# Binder against a phage ABA sandwich domain: design notes

## The target site

The target is a phage ABA sandwich domain-containing protein. The binder is an 81-residue minibinder.

Target sequence: MSDRELIRLAAKAAGVNGPQVQGFDGMVIGNERDGHIFWNPLKDNGDALRLAVDLRMEVYHGEDEGAAVYASYTNPSRAAIAYMIEYYDDINNMGDPYAATRRAIVRAAAQIGENNGN

Starting binder sequence: SEEEEKEVQEVIEALKANLSADQFIAVPHAMARHLPRKYGYKPKNLNDVFYMMLENPKLKEILEALAKGELSADEFIAELQ

Everything here about structure and binding was computed by a structure prediction model; no assay was run.

The site on the target was a strand surface rich in tyrosine (Tyr60, Tyr70, Tyr83, Tyr87), with Ile81 and Ile85 among them. Acidic residues lay around it: Glu63, Asp64 and Glu65 in one loop, Asp89 and Asp90 in another. Arg78 and Arg107 supplied positive charge. The binder covered this surface with helix 2 and with the loop leading into helix 3. Each trial below was compared with the reference, the best design up to that point.

## The binder loop beside the target's acidic residues

Trial 1 combined Ala21Pro, Pro36Met and Lys44Arg, with the starting design as the reference. On helix 2, Ala21 packed against target Arg78, while Pro36 had no steady target contact. Loop residue Lys44 paired backbone to backbone with target Ile85, formed a salt bridge with Asp90 and made a backbone hydrogen bond to Arg107. Applied to this binder, the three swaps together were predicted to be beneficial for binding the target, and they became the new reference. Met36 now packed on target Tyr87, and Arg44 kept its earlier bonds while adding a salt bridge to Glu86. The extra nonpolar and charged contacts probably helped, though the swaps were not separated.

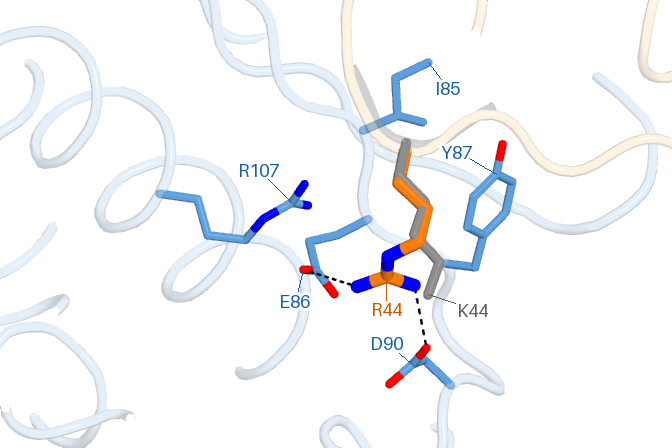
Close-up of Lys44Arg near target residues Ile85, Glu86, Tyr87, Asp90 and Arg107, with the old side chain in gray, the new one in orange and the target in blue. These views use one predicted model apiece and draw its polar contacts as dashes; the description keeps to bonds found in a majority of the models.

Trial 2 combined Lys16Ala, Ala32Gly and Arg44Ile. Lys16, on helix 1, packed on target Ile81 and made a backbone hydrogen bond to Arg78. Ala32, on helix 2, lightly touched Tyr70, Tyr83 and Ile85. Arg44 held salt bridges to Glu86 and Asp90. Engineered into the reference, this set was predicted to loosen binding to the target by a large margin, and the reference stayed. Ile44 kept the backbone bonds to Ile85 and Arg107 but had no charge to offer the two acids, a likely part of the loss. Contacts at 16 and 32 also thinned.

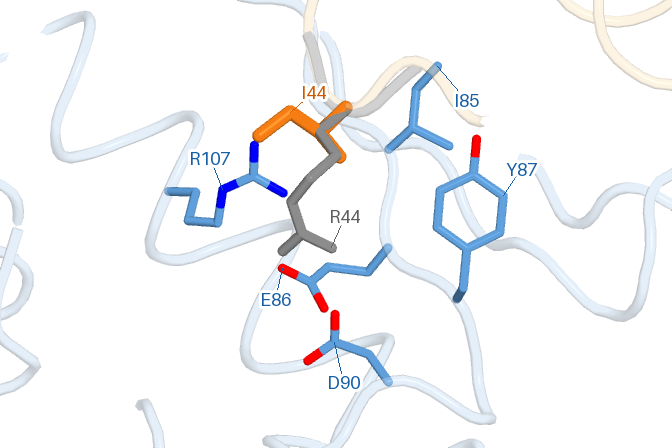
Close-up of Arg44Ile with target residues Ile85, Glu86, Tyr87, Asp90 and Arg107.

Trial 3 combined Leu19Ile, Arg37Tyr and Lys42Val. Leu19, in the loop before helix 2, made a backbone hydrogen bond to target Arg78. Arg37, on helix 2, only grazed Glu65. Lys42, in the later loop, packed on Tyr87 and formed a salt bridge with Asp89. The predicted change in binding was a decrease, so the reference was kept. Ile19 retained its backbone bond, and Tyr37 gained a hydrogen bond to Asp64. Val42 still packed on Tyr87 but could not pair with Asp89, and that missing charge may explain the result.

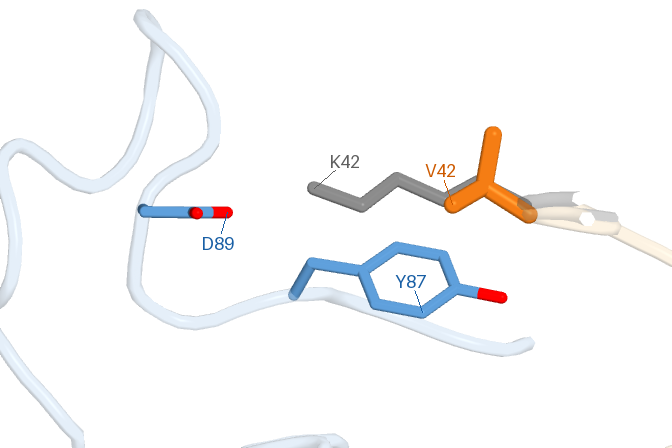
Close-up of Lys42Val with target residues Tyr87 and Asp89.

## Helix 2 against the strands

Trial 4 combined Leu19Asp, Ala32Val and Arg33Tyr. In the reference, Leu19 had its backbone bond to target Arg78, Ala32 sat lightly against Tyr70, Tyr83 and Ile85, and Arg33, on helix 2, formed a salt bridge with Asp64. Applied to this binder, the set was predicted to be strongly detrimental to binding the target, and it was not carried forward. The model did not settle on a dependable placement, so the new contacts cannot be read. Losing the positive charge at 33 beside an acidic loop is one plausible contributor.

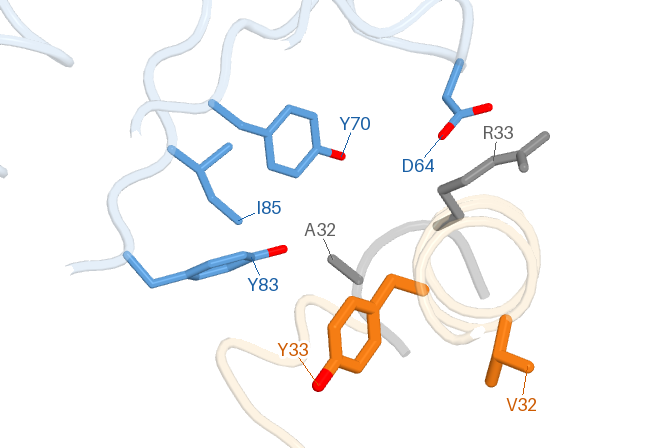
Close-up of Arg33Tyr and Ala32Val, laid onto the earlier design's pose, with target residues Asp64, Tyr70, Tyr83 and Ile85.

Trial 5 combined Ile25Leu, Lys42Ile and Arg44Ser. Ile25, on helix 2, lightly touched target Glu58, Ser72, Thr74 and Tyr83. Lys42 packed on Tyr87 and paired with Asp89, and Arg44 paired with Glu86 and Asp90. Engineered into the reference, these swaps were predicted to loosen binding to the target greatly, leaving the reference unchanged. No reliable interface emerged from the model. Two positive charges facing acidic residues had gone at once, which probably mattered more than the mild change at 25.

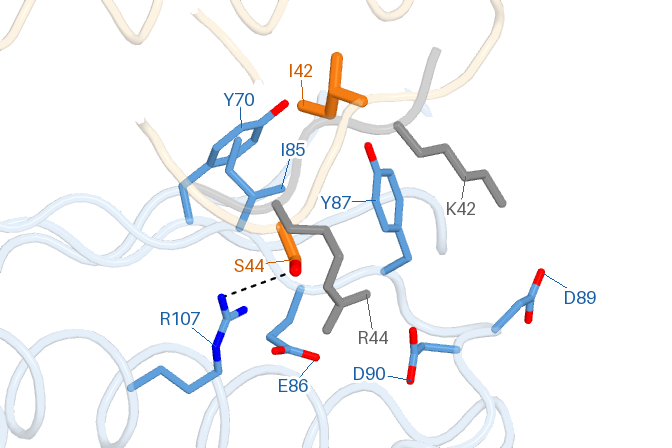
Close-up of Arg44Ser and Lys42Ile with target residues Tyr70, Ile85, Glu86, Tyr87, Asp89, Asp90 and Arg107.

Trial 6 combined Phe24Trp, Ile25Arg and Pro43Phe. Phe24, on helix 2, packed on target Ile81, and Ile25 beside it made its light contacts with the strands. Pro43, in the loop, packed on Ile85 and made a backbone hydrogen bond to Tyr87. The predicted change in binding was a large decrease, and the reference stood. The modelled position was too uncertain to give new contacts. Arg25 would have brought a charge to a spot held by a nonpolar side chain, a possible cause, but two bulky aromatic swaps came with it.

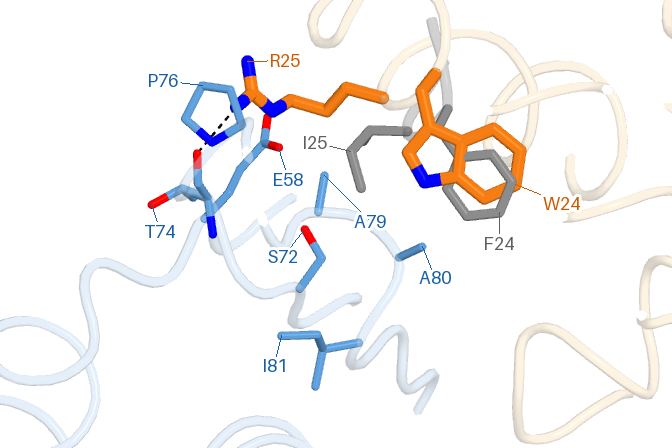
Close-up of Ile25Arg and Phe24Trp with target residues Glu58, Ser72, Thr74, Pro76, Ala79, Ala80 and Ile81.

Trial 7 combined Ile25Met, Pro28Lys and Arg44Tyr. Ile25 had the same light contacts as before, Pro28 on helix 2 packed on target Tyr83, and Arg44 held its salt bridges to Glu86 and Asp90. Applied to this binder, the set was predicted to be severely detrimental to binding the target, so none of it was kept. The new interface could not be resolved with confidence. Tyr44 is uncharged and could not replace either salt bridge, which likely contributed.

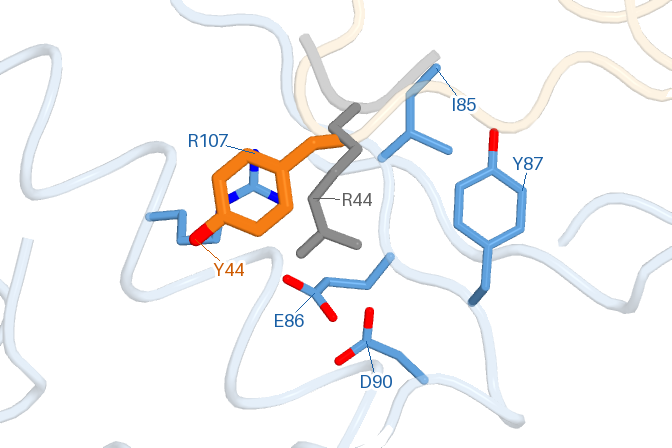
Close-up of Arg44Tyr, laid onto the earlier design's pose, with target residues Ile85, Glu86, Tyr87, Asp90 and Arg107.

Trial 8 combined Ile25Phe, Lys42Glu and Leu46Phe. Ile25 lay lightly against the strands, and Lys42 packed on target Tyr87 and paired with Asp89. Leu46, at the start of helix 3, packed on Tyr83 and bonded to it backbone to backbone. Engineered into the reference, the trio was predicted to loosen binding to the target by a wide margin, and the reference remained. The model gave no trustworthy contacts for the variant. Glu42 would have set an acid near Asp89, so repulsion is a reasonable suspicion.

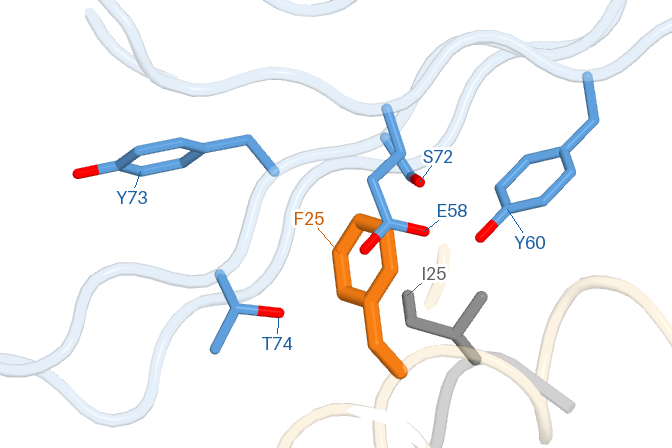
Close-up of Ile25Phe with target residues Glu58, Tyr60, Ser72, Tyr73 and Thr74.

Trial 9 combined Ile25Asn and His29Leu, both on helix 2. Ile25 grazed target Glu58, Ser72, Thr74 and Tyr83. His29 packed on Tyr60, Tyr70 and Tyr83 and hydrogen-bonded to Tyr83. The predicted change in binding was a decrease, and the reference was retained. Asn25 kept only faint contact with Glu58 and Thr74. Leu29 still packed on Tyr60 and Tyr70, but its bond to Tyr83 now came from the backbone. Fewer nonpolar contacts at 25 and the loss of packing on Tyr83 may both have counted.

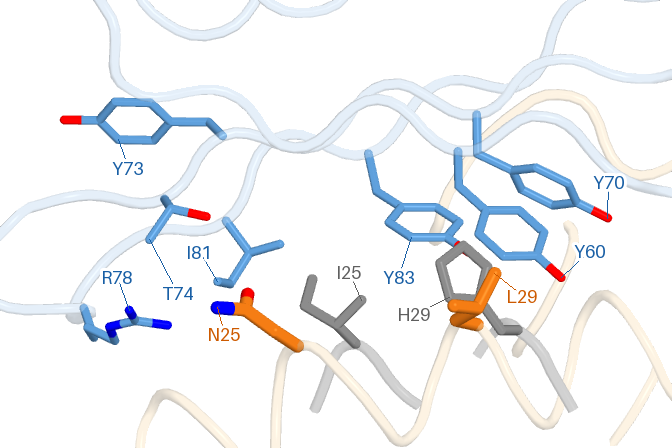
Close-up of His29Leu and Ile25Asn with target residues Tyr60, Tyr70, Tyr73, Thr74, Arg78, Ile81 and Tyr83.

## Helix 2 at residue 24 and the nearby loop

Trial 10 combined Phe24Glu and Pro28Lys. Phe24 packed on target Ile81, and Pro28 packed on Tyr83. Applied to this binder, the pair was predicted to be neutral for binding the target, and the reference was not replaced. Glu24 formed a salt bridge with Arg78, while Lys28 still packed on Tyr83 and added a backbone hydrogen bond to it. The new charge pairing plausibly made up for the lost packing on Ile81.

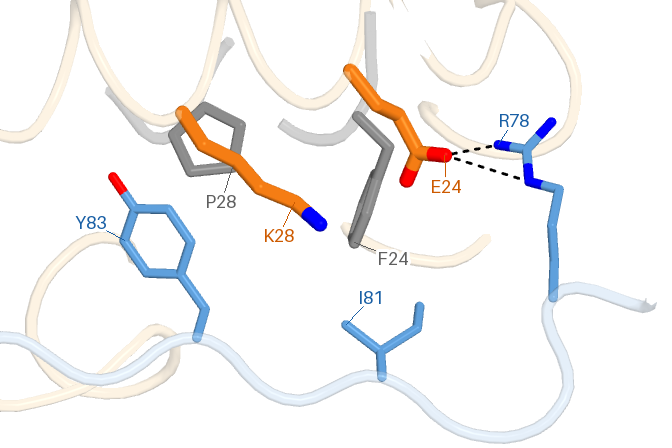
Close-up of Pro28Lys and Phe24Glu with target residues Arg78, Ile81 and Tyr83.

Trial 11 combined Phe24Arg, Ala32Ser and Pro43Ser. Phe24 packed on target Ile81, Ala32 lightly met Tyr70, Tyr83 and Ile85, and Pro43 packed on Ile85 with a backbone bond to Tyr87. Engineered into the reference, the set was predicted to loosen binding to the target heavily, so it was dropped. Arg24 still packed on Ile81, Ser32 kept its light touches, and Ser43 kept the backbone bond but lost Ile85. That one lost contact does not account for so large a fall.

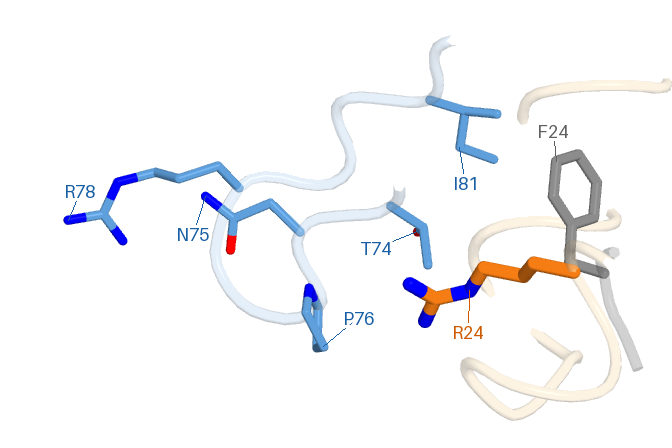
Close-up of Phe24Arg with target residues Thr74, Asn75, Pro76, Arg78 and Ile81.

Trial 12 combined Phe24Thr and Lys42Arg. Phe24 packed on target Ile81; Lys42 packed on Tyr87 and formed a salt bridge with Asp89. The predicted change in binding was an increase, and both swaps entered the new reference. Thr24 still packed on Ile81, and Arg42 preserved both the packing and the salt bridge. Elsewhere, Ala32 now packed more firmly on Tyr83. Since the swapped positions kept their contacts, the gain is only partly explained.

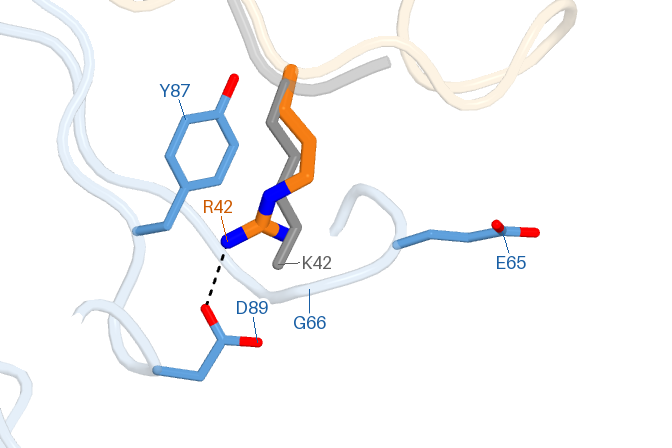
Close-up of Lys42Arg with target residues Glu65, Gly66, Tyr87 and Asp89.

## The tyrosine surface and its charged rim

Trial 13 combined Ile25Leu, Arg33Ala and Asn45Arg. In the new reference, Ile25 packed on target Ser72, Arg33 held its salt bridge to Asp64, and Asn45, in the loop, packed on Met84. Applied to this binder, the three swaps were predicted to be highly detrimental to binding the target, and the reference stayed in place. The variant's contacts were too poorly defined to describe. Ala33 could not pair with Asp64, a likely cost, but the trial does not isolate it.

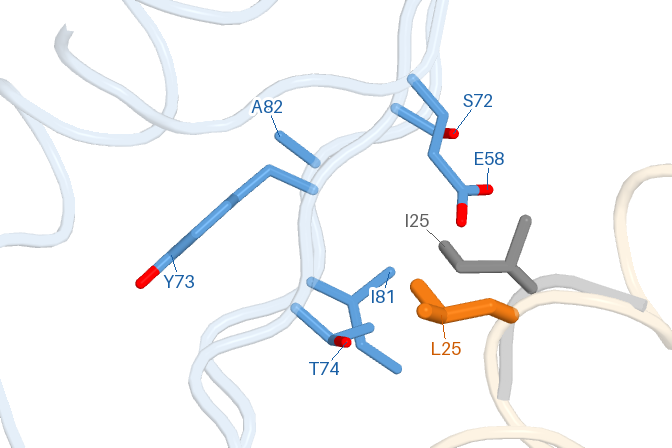
Close-up of Ile25Leu, laid onto the earlier design's pose, with target residues Glu58, Ser72, Tyr73, Thr74, Ile81 and Ala82.

Trial 14 combined His29Phe, Met36Gln and Arg42Ala. His29 packed on target Tyr60, Tyr70 and Tyr83 and hydrogen-bonded to Tyr83. Met36 packed on Tyr70 and Tyr87, and Arg42 packed on Tyr87 and paired with Asp89. Engineered into the reference, the set was predicted to loosen binding to the target sharply, and it was set aside. Phe29 packed only on Tyr70, with a backbone bond to Tyr83. Gln36 exchanged packing for hydrogen bonds to Tyr70 and Tyr87, and Ala42 kept Tyr87 but lost Asp89. The loss of packing and of a salt bridge together probably outweighed the new hydrogen bonds.

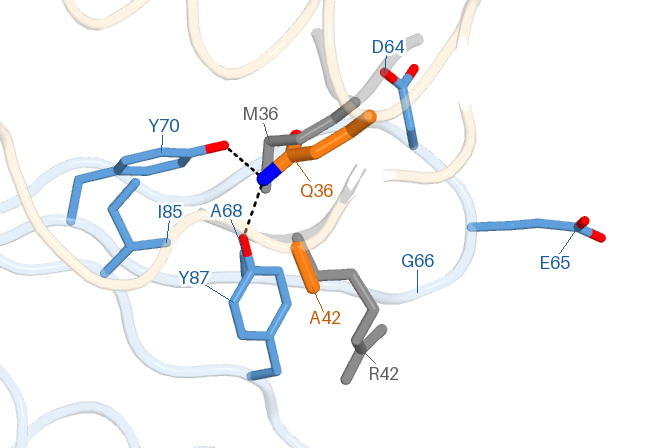
Close-up of Met36Gln and Arg42Ala with target residues Asp64, Glu65, Gly66, Ala68, Tyr70, Ile85 and Tyr87.

Trial 15 combined Asp22Lys, Pro28Ala and Tyr51Ala. Asp22, on helix 2, sat near the like-charged target Glu58. Pro28 only brushed Tyr83, and Tyr51, on helix 3, had no steady target contact. The predicted change in binding was an increase, and all three swaps were carried forward. Lys22 lightly touched Glu58 and Thr74, Ala28 packed on Tyr83, and Ala51 remained clear of the target. Replacing an acid with a base near Glu58 removed a repulsion, which may be part of the gain.

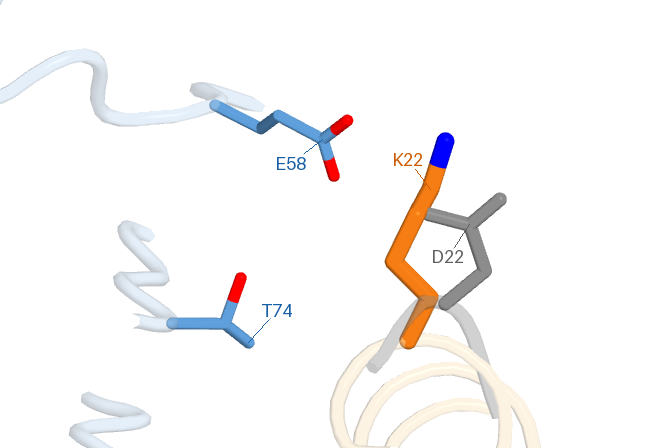
Close-up of Asp22Lys with target residues Glu58 and Thr74.

Trial 16 combined Ala28Val, Met36Pro and Arg44Glu. Ala28 packed on target Tyr83, Met36 packed on Glu65, Tyr70 and Tyr87, and Arg44 paired with Glu86 and Asp90. Applied to this binder, the set was predicted to be detrimental to binding the target, so the reference held. Val28 still packed on Tyr83, but Pro36 lost steady contact. Glu44 kept its backbone bonds to Ile85 and Arg107, yet now sat near Asp90 with the same charge. That repulsion, along with the missing packing at 36, probably hurt.

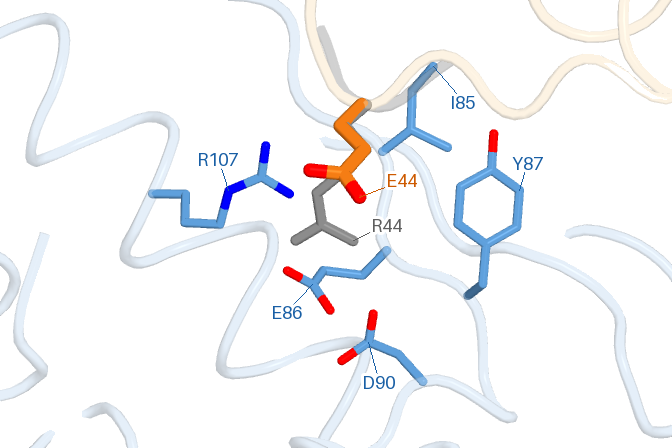
Close-up of Arg44Glu with target residues Ile85, Glu86, Tyr87, Asp90 and Arg107.

Trial 17 combined His29Trp, Arg42Trp and Leu46Met. His29 packed on target Tyr60, Tyr70 and Tyr83 and hydrogen-bonded to Tyr83. Arg42 covered Tyr87 and paired with Asp89, while Leu46 packed on Tyr83 and bonded to its backbone. Engineered into the reference, the trio was predicted to loosen binding to the target very substantially, and it was rejected. The model offered no firm picture of the new contacts. Trp42 carries no charge for Asp89, which may be one reason.

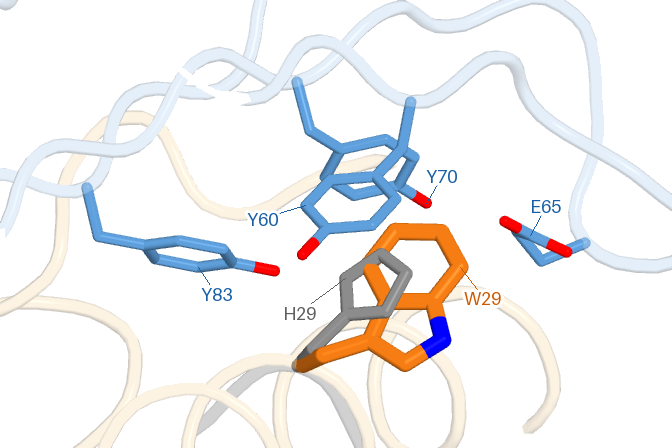
Close-up of His29Trp, laid onto the earlier design's pose, with target residues Tyr60, Glu65, Tyr70 and Tyr83.

## The design after the last trial

The best design overall was the reference set in trial 15. It combined Ala21Pro, Asp22Lys, Phe24Thr, Pro28Ala, Pro36Met, Lys42Arg, Lys44Arg and Tyr51Ala, and its predicted binding was far better than that of the starting design.

Final binder sequence: SEEEEKEVQEVIEALKANLSPKQTIAVAHAMARHLMRKYGYRPRNLNDVFAMMLENPKLKEILEALAKGELSADEFIAELQ

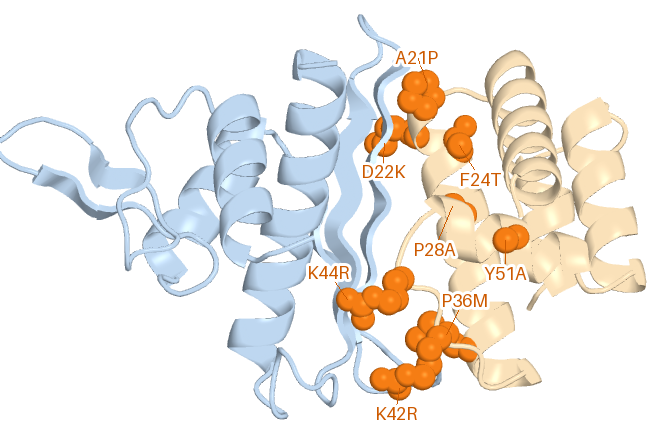
The whole final complex, with the target in pale blue, the binder in pale orange and the side chains that differ from the start as orange spheres.

## What this target wants from a binder

The predictions favor positive charge on the binder where the target is acidic. Arginine at 42 and 44 faced Asp89, Glu86 and Asp90, and every trial that put a neutral or acidic residue at either position fell. Arg33 answered the Glu63 to Glu65 loop, and both trials that removed its charge also fell.

Between those charges, the tyrosine surface favored a close nonpolar fit. Ile25, His29 and Leu46 were each replaced more than once, always with a predicted loss. Met36 suited Tyr70 and Tyr87 better than proline or glutamine appeared to, and small Ala32 was never improved on. Pro43 also seemed worth keeping.

Position 24 was more tolerant: threonine appeared in a gain and glutamate in a neutral trial, while tryptophan and arginine appeared in large losses. At 28, alanine came with a gain, and lysine gave mixed results.

The predictions advise against acids near Asp89 or Asp90, and against trading Ile25 or His29 for other side chains of the kinds tried. Every trial changed at least two residues, so these lessons describe patterns, not the proven effect of any single swap.